# A minibinder at the active site of a histidine phosphatase

An arginine from the family's signature Arg-His-Gly motif sat among the loops and helices of this site. The target was a histidine phosphatase family protein from Eubacteriales, possibly a single domain of it, and the binder was a miniprotein of 87 residues.

Target sequence: MRTYRIYLLRHGLTDANVQGRYVGVTDIPLCEEGKQNLKNMAEQYEYPNVGAVYTSPLTRCVQTAELLYPGIEPQVVEQLKEYNFGIYENKTVEELKDDPNFLAWLSTNMAQAPEGGENMMEFGTRIKAGFHEIVLEMMRRKISDAAVVTHGGVMMSLLSMCGIPTRTAAQWAVDNGKGYSVLVNASLWGDSQVFEICDKLPYGTGEVSDPKLYHFIDVPEK

Starting binder: MTKPEAVKFKFDVYLESENGKAFLKELKKEGKVQIAKNVSIDAKKGTLTVDGEVFNLSSASKDVKDDSFYPYNGFLWFLAKFADDWR

Predicted complex (target, then binder):
């Protein structure tokens, strides 16, 4: 029975969120602070050695992979790009607050796709397909350990849909440049689309690998 | 519009919906809940806190049915992403 270790990592900081703009598929690079923070973290903490690196196609993810894994050519997985906000891409709430379509979208629990965008079901389906392609590729190449550099929204959805222990998407949120290791049993993944969520990344921060802060019971670090 | 005002605006819109009314009813059972980095709700006080700034939650959901329902939903995913991405 074959088991694969996958290190899921969120890209570094960008400038896009200084203004509170919706940024999903809009291609924004790392800012200089984001690049320096990743370099500092890679020097101070451990991002594990891997046999392969997979990324979202967006520049911020490719740059993150190059900074954390400079000796490995990353393989792009199109399905791992961030949520597509459609016509709301690169807009602020101030710009949208009087748009009745935006107000309706906010109230639908994101069940409706924004024009030119995707709904949460479409998003969930494509990110599972992208993760599945990575597992298959690791099997074909006989690679036991890989890094996957993607987005906060992708990680929240993937971990909540497929991860054990079961938590809400918000409970799996991570800071830029951080992530989780997951342990994928090939048969269990193929049959049930589940994997085990293990450690927080990078190693050496002293952070506990238990997902908390967004739980309905007391949070120890408050 | 500031980050706290934008987060509050999203909550006000959501709490008018059926899902938002059900969400608030479940929160009244829980007490204080952290829902993103620096975003929390104290359902007993009826307050939303964003980056230390405190708002009163909308009272528009007072007439929610007695059915209890609190699944993870797209709004909380969206709120966490928005609030955690905004520096």
């Amino acid at each position: 029975m074959r088991t694969y270790r996958i290190y899921l990592l969120r890209h570094g900081l960008t400038d896009a969120n200084v203004q509170g703009r919706y940024v999903g598929v809009t291609d924004i690079p790392l800012c200089e602070e984001g690049k320096q923070n990743l370099k500092n973290m890679a020097e101070q903490y451990e991002y594990p050695n891997v046999g392969a690196v997979y990324t979202s196609p967006l520049t911020r993810c490719v740059q993150t992979a190059e900074l954390l894994y400079p000796g490995i050519e990353p393989q792009v997985v199109e399905q791992l790009k961030e949520y597509n906000f459609g016509i709301y891409e690169n807009k602020t709430v101030e710009e949208l607050k009087d748009d009745p379509n935006f107000l309706a979208w906010l109230s639908t629990n994101m069940a409706q796709a924004p024009e030119g965008g995707e709904n949460m079901m479409e998003f969930g389906t494509r990110i599972k397909a992208g993760f599945h392609e990575i597992v298959l590729e690791m099997m074909r190449r006989k690679i036991s350990d890989a890094a996957v550099v993607t987005h906060g929204g992708v990680m929240m959805s993937l971990l909540s849909m497929c991860g054990i222990p079961t938590r809400t998407a918000a409970q799996w949120a991570v800071d830029n440049g951080k992530g989780y290791s997951v342990l994928v049993n090939a048969s269990l993944w193929g049959d049930s689309q589940v994997f085990e969520i293990c450690d927080k990344l990078p190693y050496g921060t002293g952070e506990v690998s238990d997902p908390k802060l967004y739980h309905f019971i007391d949070v120890p670090e408050k | 519009m500031t980050k706290p005002e934008a987060v509050k605006f999203k909550f006000d819109v959501y709490l008018e919906s059926e899902n938002g009314k059900a969400f608030l009813k479940e929160l009244k059972k829980e007490g204080k809940v952290q829902i993103a980095k620096n975003v929390s709700i104290d359902a007993k006080k009826g307050t939303l806190t964003v980056d230390g700034e405190v708002f009163n939650l909308s009272s528009a959901s007072k007439d929610v049915k007695d059915d209890s329902f609190y699944p993870y939903n797209g709004f909380l995913w969206f709120l966490a992403k928005f609030a955690d991405d905004w520096r």

All structures here were computed, and every effect on binding came from a calculation rather than an experiment.

The arginine was target R10, and binder D85 formed a salt bridge with it. From the same third helix, binder W77 and F78 reached into largely nonpolar surroundings, while the first helix lay against target V93, L103 and L106. A script chose the edits, applying each set to the running best.

## The tryptophan pocket and the binder's tail

The first step combined V13R, E30T and W77F, and came out far behind in the prediction. The model could not place the variant reliably, so only the old contacts offered clues. Binder W77 had filled a pocket that included target Y83, M110, M120, F123, M156 and A169, hydrogen-bonding to S157 and the backbone of G153. Phenylalanine is smaller and lacks the indole NH. V13R also put a charge where valine had met target L103 and L106, whereas binder E30 had no lasting contact. Either of the two interface edits could have been costly.

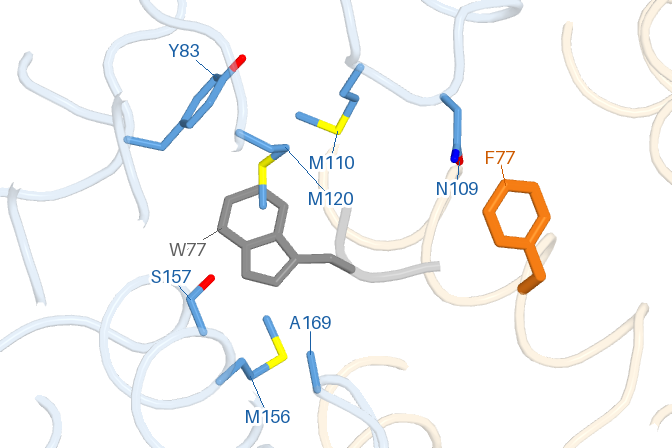
W77F on the earlier pose near target Y83, M110, M156 and S157, with the old side chain gray, the new one orange and target residues blue. Dashes in these pictures mark polar contacts in a single prediction; the discussion ignores those that don't recur across predictions.

D85N with W86R also fell far behind the starting design in the prediction, leaving no dependable pose. Asparagine removed the charge that had paired with target R10. Binder W86 had rested on target Q19 and G20 and hydrogen-bonded to the backbone of N17 and V18. A flexible arginine may have been a poor substitute for that flat ring, though the two effects could not be separated.

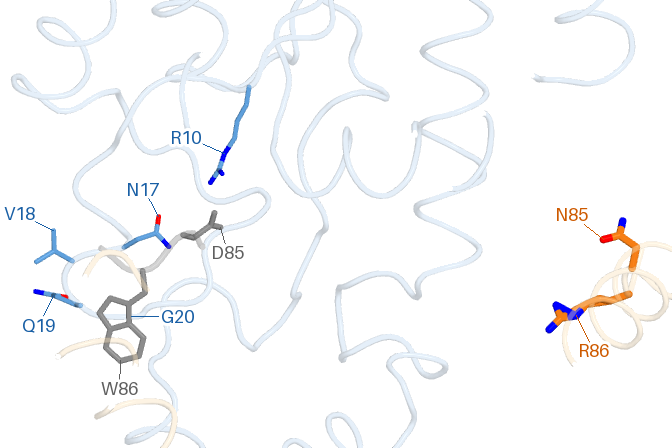
W86R and D85N on the earlier pose, beside target R10 and N17 to G20.

## The first helix and the edges of the site

The prediction put F9Q with D85K far behind, again without a trustworthy pose. Binder F9, in the first helix, had lain against target V93, K97 and L103, a greasy surface that polar glutamine would cover less well. Lysine at position 85 would face target R10 with a like charge. Both were plausible causes.

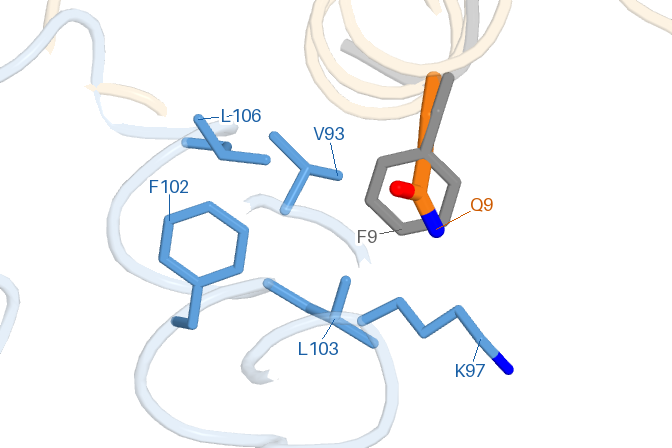
F9Q on the earlier pose, among target V93, K97, F102, L103 and L106.

Next came I35V and K37L, which came out far behind in the prediction and could not be placed with confidence. Binder I35, on a strand, had only grazed target A170, while K37, in a loop, had formed a salt bridge with target D175. Leucine could not keep that pairing, but a disturbance of the binder's own fold was also possible.

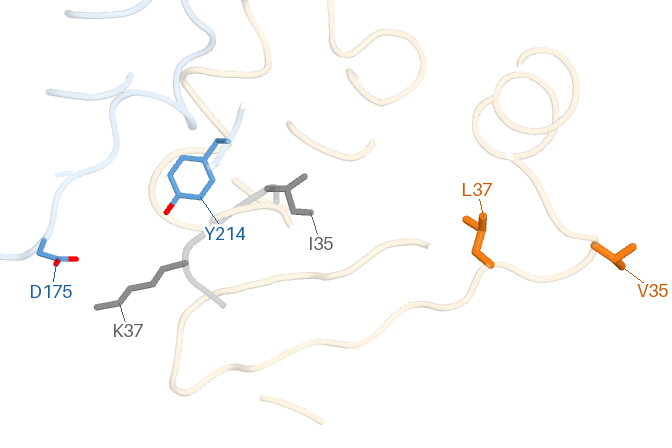
K37L and I35V on the earlier pose, with target D175 and Y214.

L27F, E30F and Q34I together finished far behind in the prediction, with no reliable pose. None of these binder positions, in the second helix and first strand, had touched the target consistently, so the contacts did not explain the result. The starting design remained the running best.

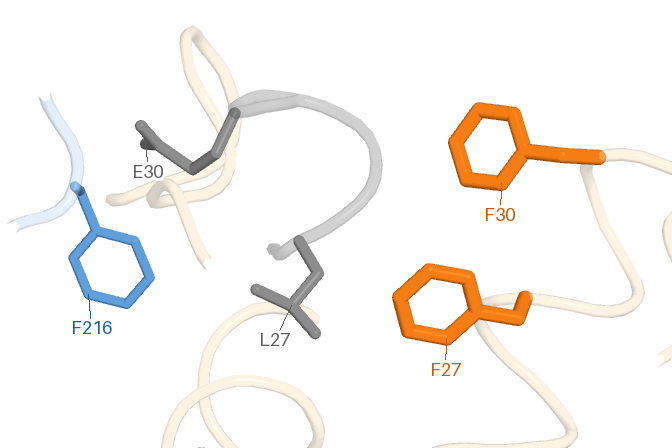
E30F and L27F on the earlier pose, near target F216.

## Around target Y22 and N109

G74N with F78H, both in the third helix, came out ahead in the prediction and became the running best. Binder F78 had contacted target Y22, F85, W105, L106 and M110. Histidine gave up F85 and L106 but kept the others and added a hydrogen bond to Y22, whose hydroxyl suits a ring with polar nitrogens. At position 74, glycine's backbone hydrogen bond to target N109 gave way to asparagine lying against N109 and M120. Elsewhere, binder L76 reached target T168 and binder K10 stopped leaning on Y22. The gain belonged to the pair, since neither edit was tested alone.

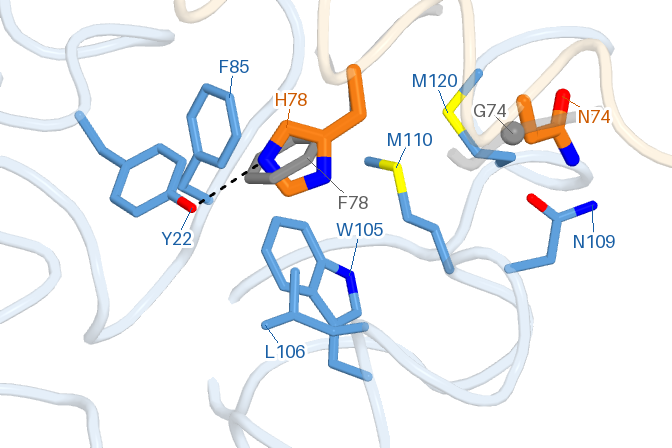
F78H and G74N with target Y22, W105, N109, M110 and M120.

Y14F and P71A moved the design ahead again in the prediction, and both were carried forward. Without its hydroxyl, binder residue 14 in the first helix still met target N109 but no longer S107. Alanine at 71, in the third helix, only brushed N109, where proline had made a backbone hydrogen bond. Binder V13 shifted from target L103 to S107. These mostly lighter contacts gave no clear reason for the improvement.

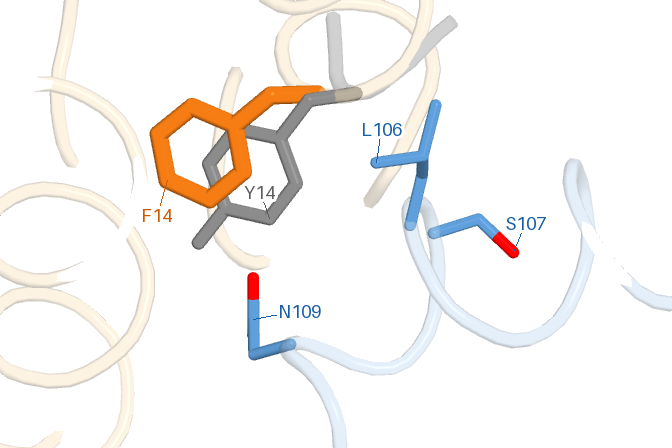
Y14F beside target L106, S107 and N109.

## The rim and the outlying loops

A step joining A6M, S58N and W86D landed far behind in the prediction and yielded no credible pose. Binder A6 had sat against target V93, where methionine might be crowded, and S58, in a loop, had no regular partner. Binder W86 had covered target V18, Q19 and G20 and hydrogen-bonded to the V18 backbone, roles a short carboxylate would struggle to fill. This step alone could not apportion the loss.

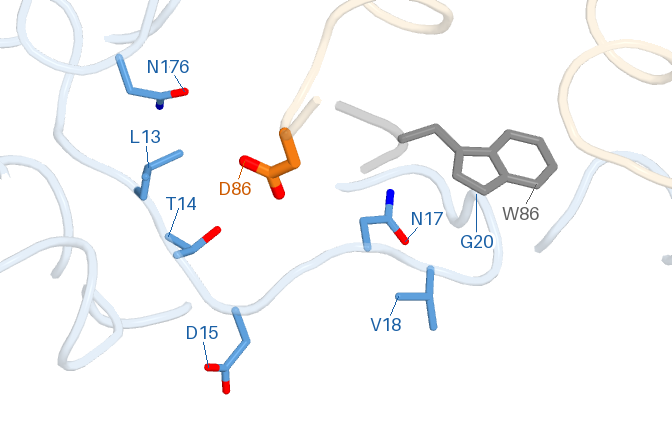
W86D on the earlier pose, near target L13 to D15, N17, V18 and G20.

With F23L, V33S and A71M, the design came out ahead in the prediction, giving a new running best. Binder residue 23, in the second helix, lost its contact with target I217. Serine at 33 settled against target F216, which valine had only skimmed, and M71 regained the backbone hydrogen bond to target N109. Binder V13 returned from S107 to L103, and binder S17 hydrogen-bonded to the target's S107 backbone. A better seating along this edge may explain the gain. Binder F9 lost target L106, and the salt bridge from binder K37 to target D175 vanished, suggesting that it was dispensable here.

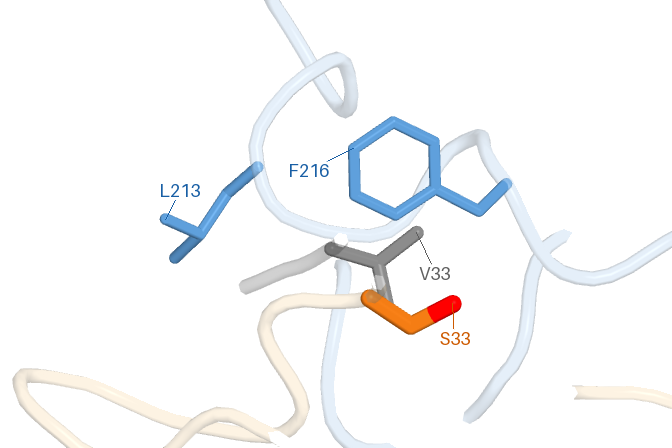
V33S next to target L213 and F216.

S58N on its own came out ahead in the prediction and was kept. Neither serine nor asparagine made a steady target contact from this binder loop, so any benefit was presumably indirect. The result also made S58N an unlikely cause of the earlier loss alongside A6M and W86D.

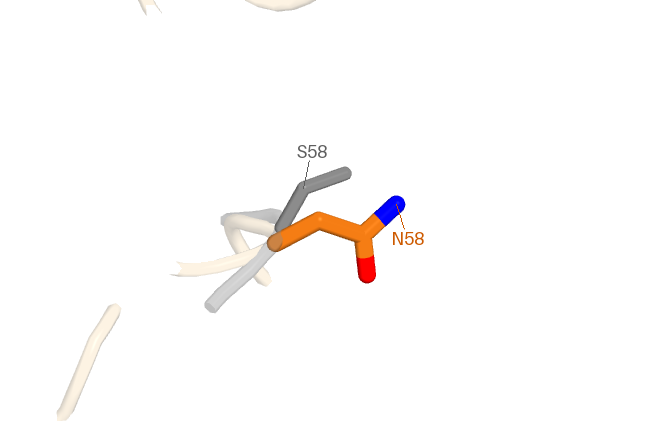
S58N, with no target residue close enough to be drawn.

## The hydrophobic patch and the arginine

F9Y, S33K and D84M came out far behind in the prediction, although a pose was retained. Binder Y9 kept the phenylalanine's partners and added a hydrogen bond to the backbone of target K97. Position 33 had no steady contact before or after this step. Binder D84, in the third helix, had formed a salt bridge with target R10 while lying near the like-charged D175. Methionine instead rested against R10, M156 and A173. The lost charge pair was a reasonable suspect, but binder E26 and F69 also lost touch with target I217 and V219.

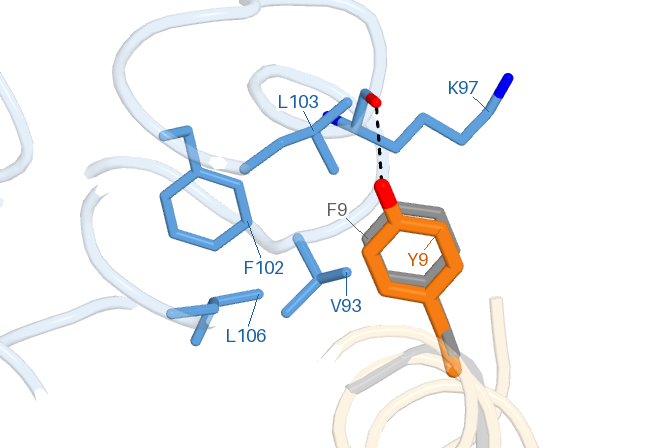
F9Y among target V93, K97, F102, L103 and L106.

Pairing A6M with K62Q left the design far behind in the prediction, with no convincing placement. Binder K62, in a loop, had no stable target contact. Both variants carrying A6M had lost heavily, consistent with limited room against target V93, though that edit was never isolated.

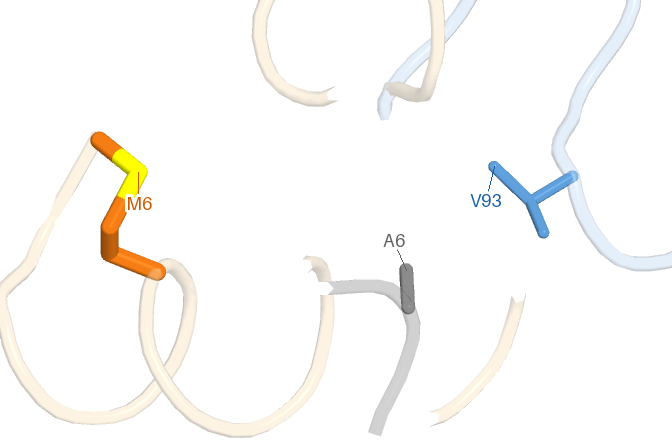
A6M on the earlier pose, facing target V93.

## The target loop from V18 to G20

W86D alone came out far behind in the prediction, and no dependable pose remained. Here the loss could be assigned to one edit. The binder's indole had spread across target V18, Q19 and G20, and aspartate probably offered too little surface while being costly to strip of water.

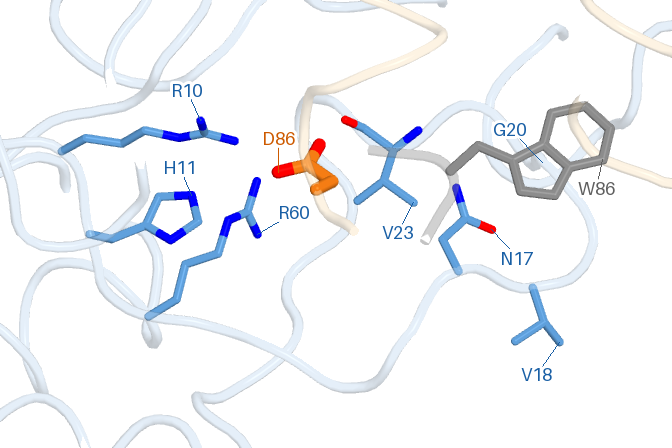
W86D on the earlier pose, with target R10, H11, N17, V18, G20 and R60.

The prediction likewise placed K10Y, D84N and W86D far behind, with the pose unresolved. Binder K10 had hydrogen-bonded to target Y22 and lain against L106, and D84N removed a charge paired with target R10. Because W86D was enough by itself to cause a large loss, the step said little about its companions.

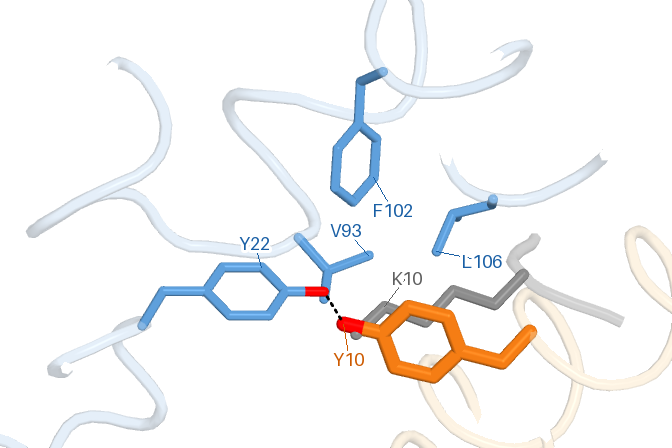
K10Y on the earlier pose, near target Y22, V93, F102 and L106.

M71A with W86D came out far behind in the prediction, in a shifted pose. Binder D86 merely grazed target R10, L13, T14, A16, N17 and N176, having left the tryptophan's seat. Alanine at 71 touched target N109 without the backbone hydrogen bond. Binder S17 lost its bond to target S107, and new contacts such as binder F9 with target L106 did not compensate. W86D was again the likelier cause, since A71 had been part of an earlier running best.

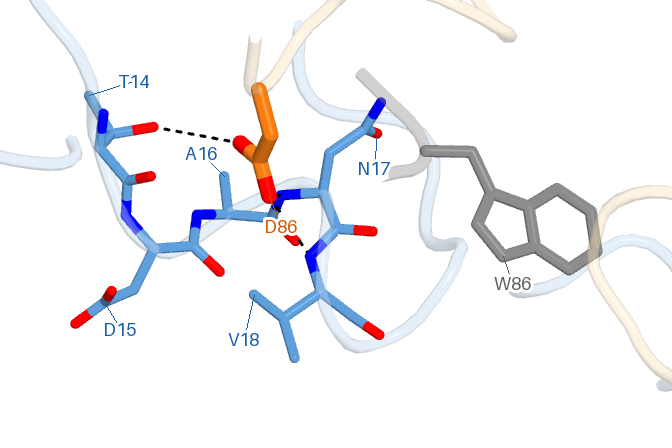
W86D near target T14 to V18, with the old binder laid onto the new pose.

## The whole interface

The overall best was the design reached with S58N alone, which also carried Y14F, F23L, V33S, P71M, G74N and F78H. It came out far ahead of the start in the prediction, with a confidently modelled interface.

Final binder: MTKPEAVKFKFDVFLESENGKALLKELKKEGKSQIAKNVSIDAKKGTLTVDGEVFNLNSASKDVKDDSFYMYNNFLWHLAKFADDWR

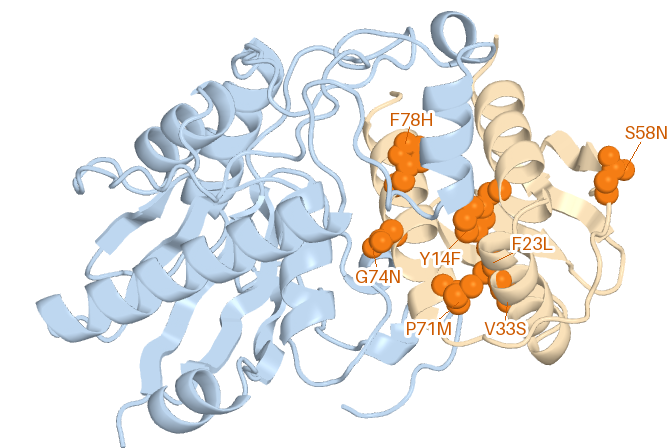
The final complex, target pale blue and binder pale orange, with side chains that differ from the start as orange spheres.

The predictions favored a binder anchored by its third helix and tail. The firmest evidence was for tryptophan at 86, covering target V18 to G20. Evidence from combined edits supported tryptophan at 77 in the pocket around target M120 and M156, and aspartates at 84 and 85 facing target R10. Histidine at 78, bonding to target Y22, was favored together with asparagine at 74 beside target N109. Along the first helix, the best design kept small A6 and nonpolar F9 and V13 against target V93, L103 and L106, and away from the interface it gained from asparagine at 58.

Above all, the predictions argued against aspartate at 86. More tentatively, they disfavored removing or reversing the charges facing target R10, shrinking binder W77, adding bulk at 6, and putting polar side chains on the first helix's nonpolar face.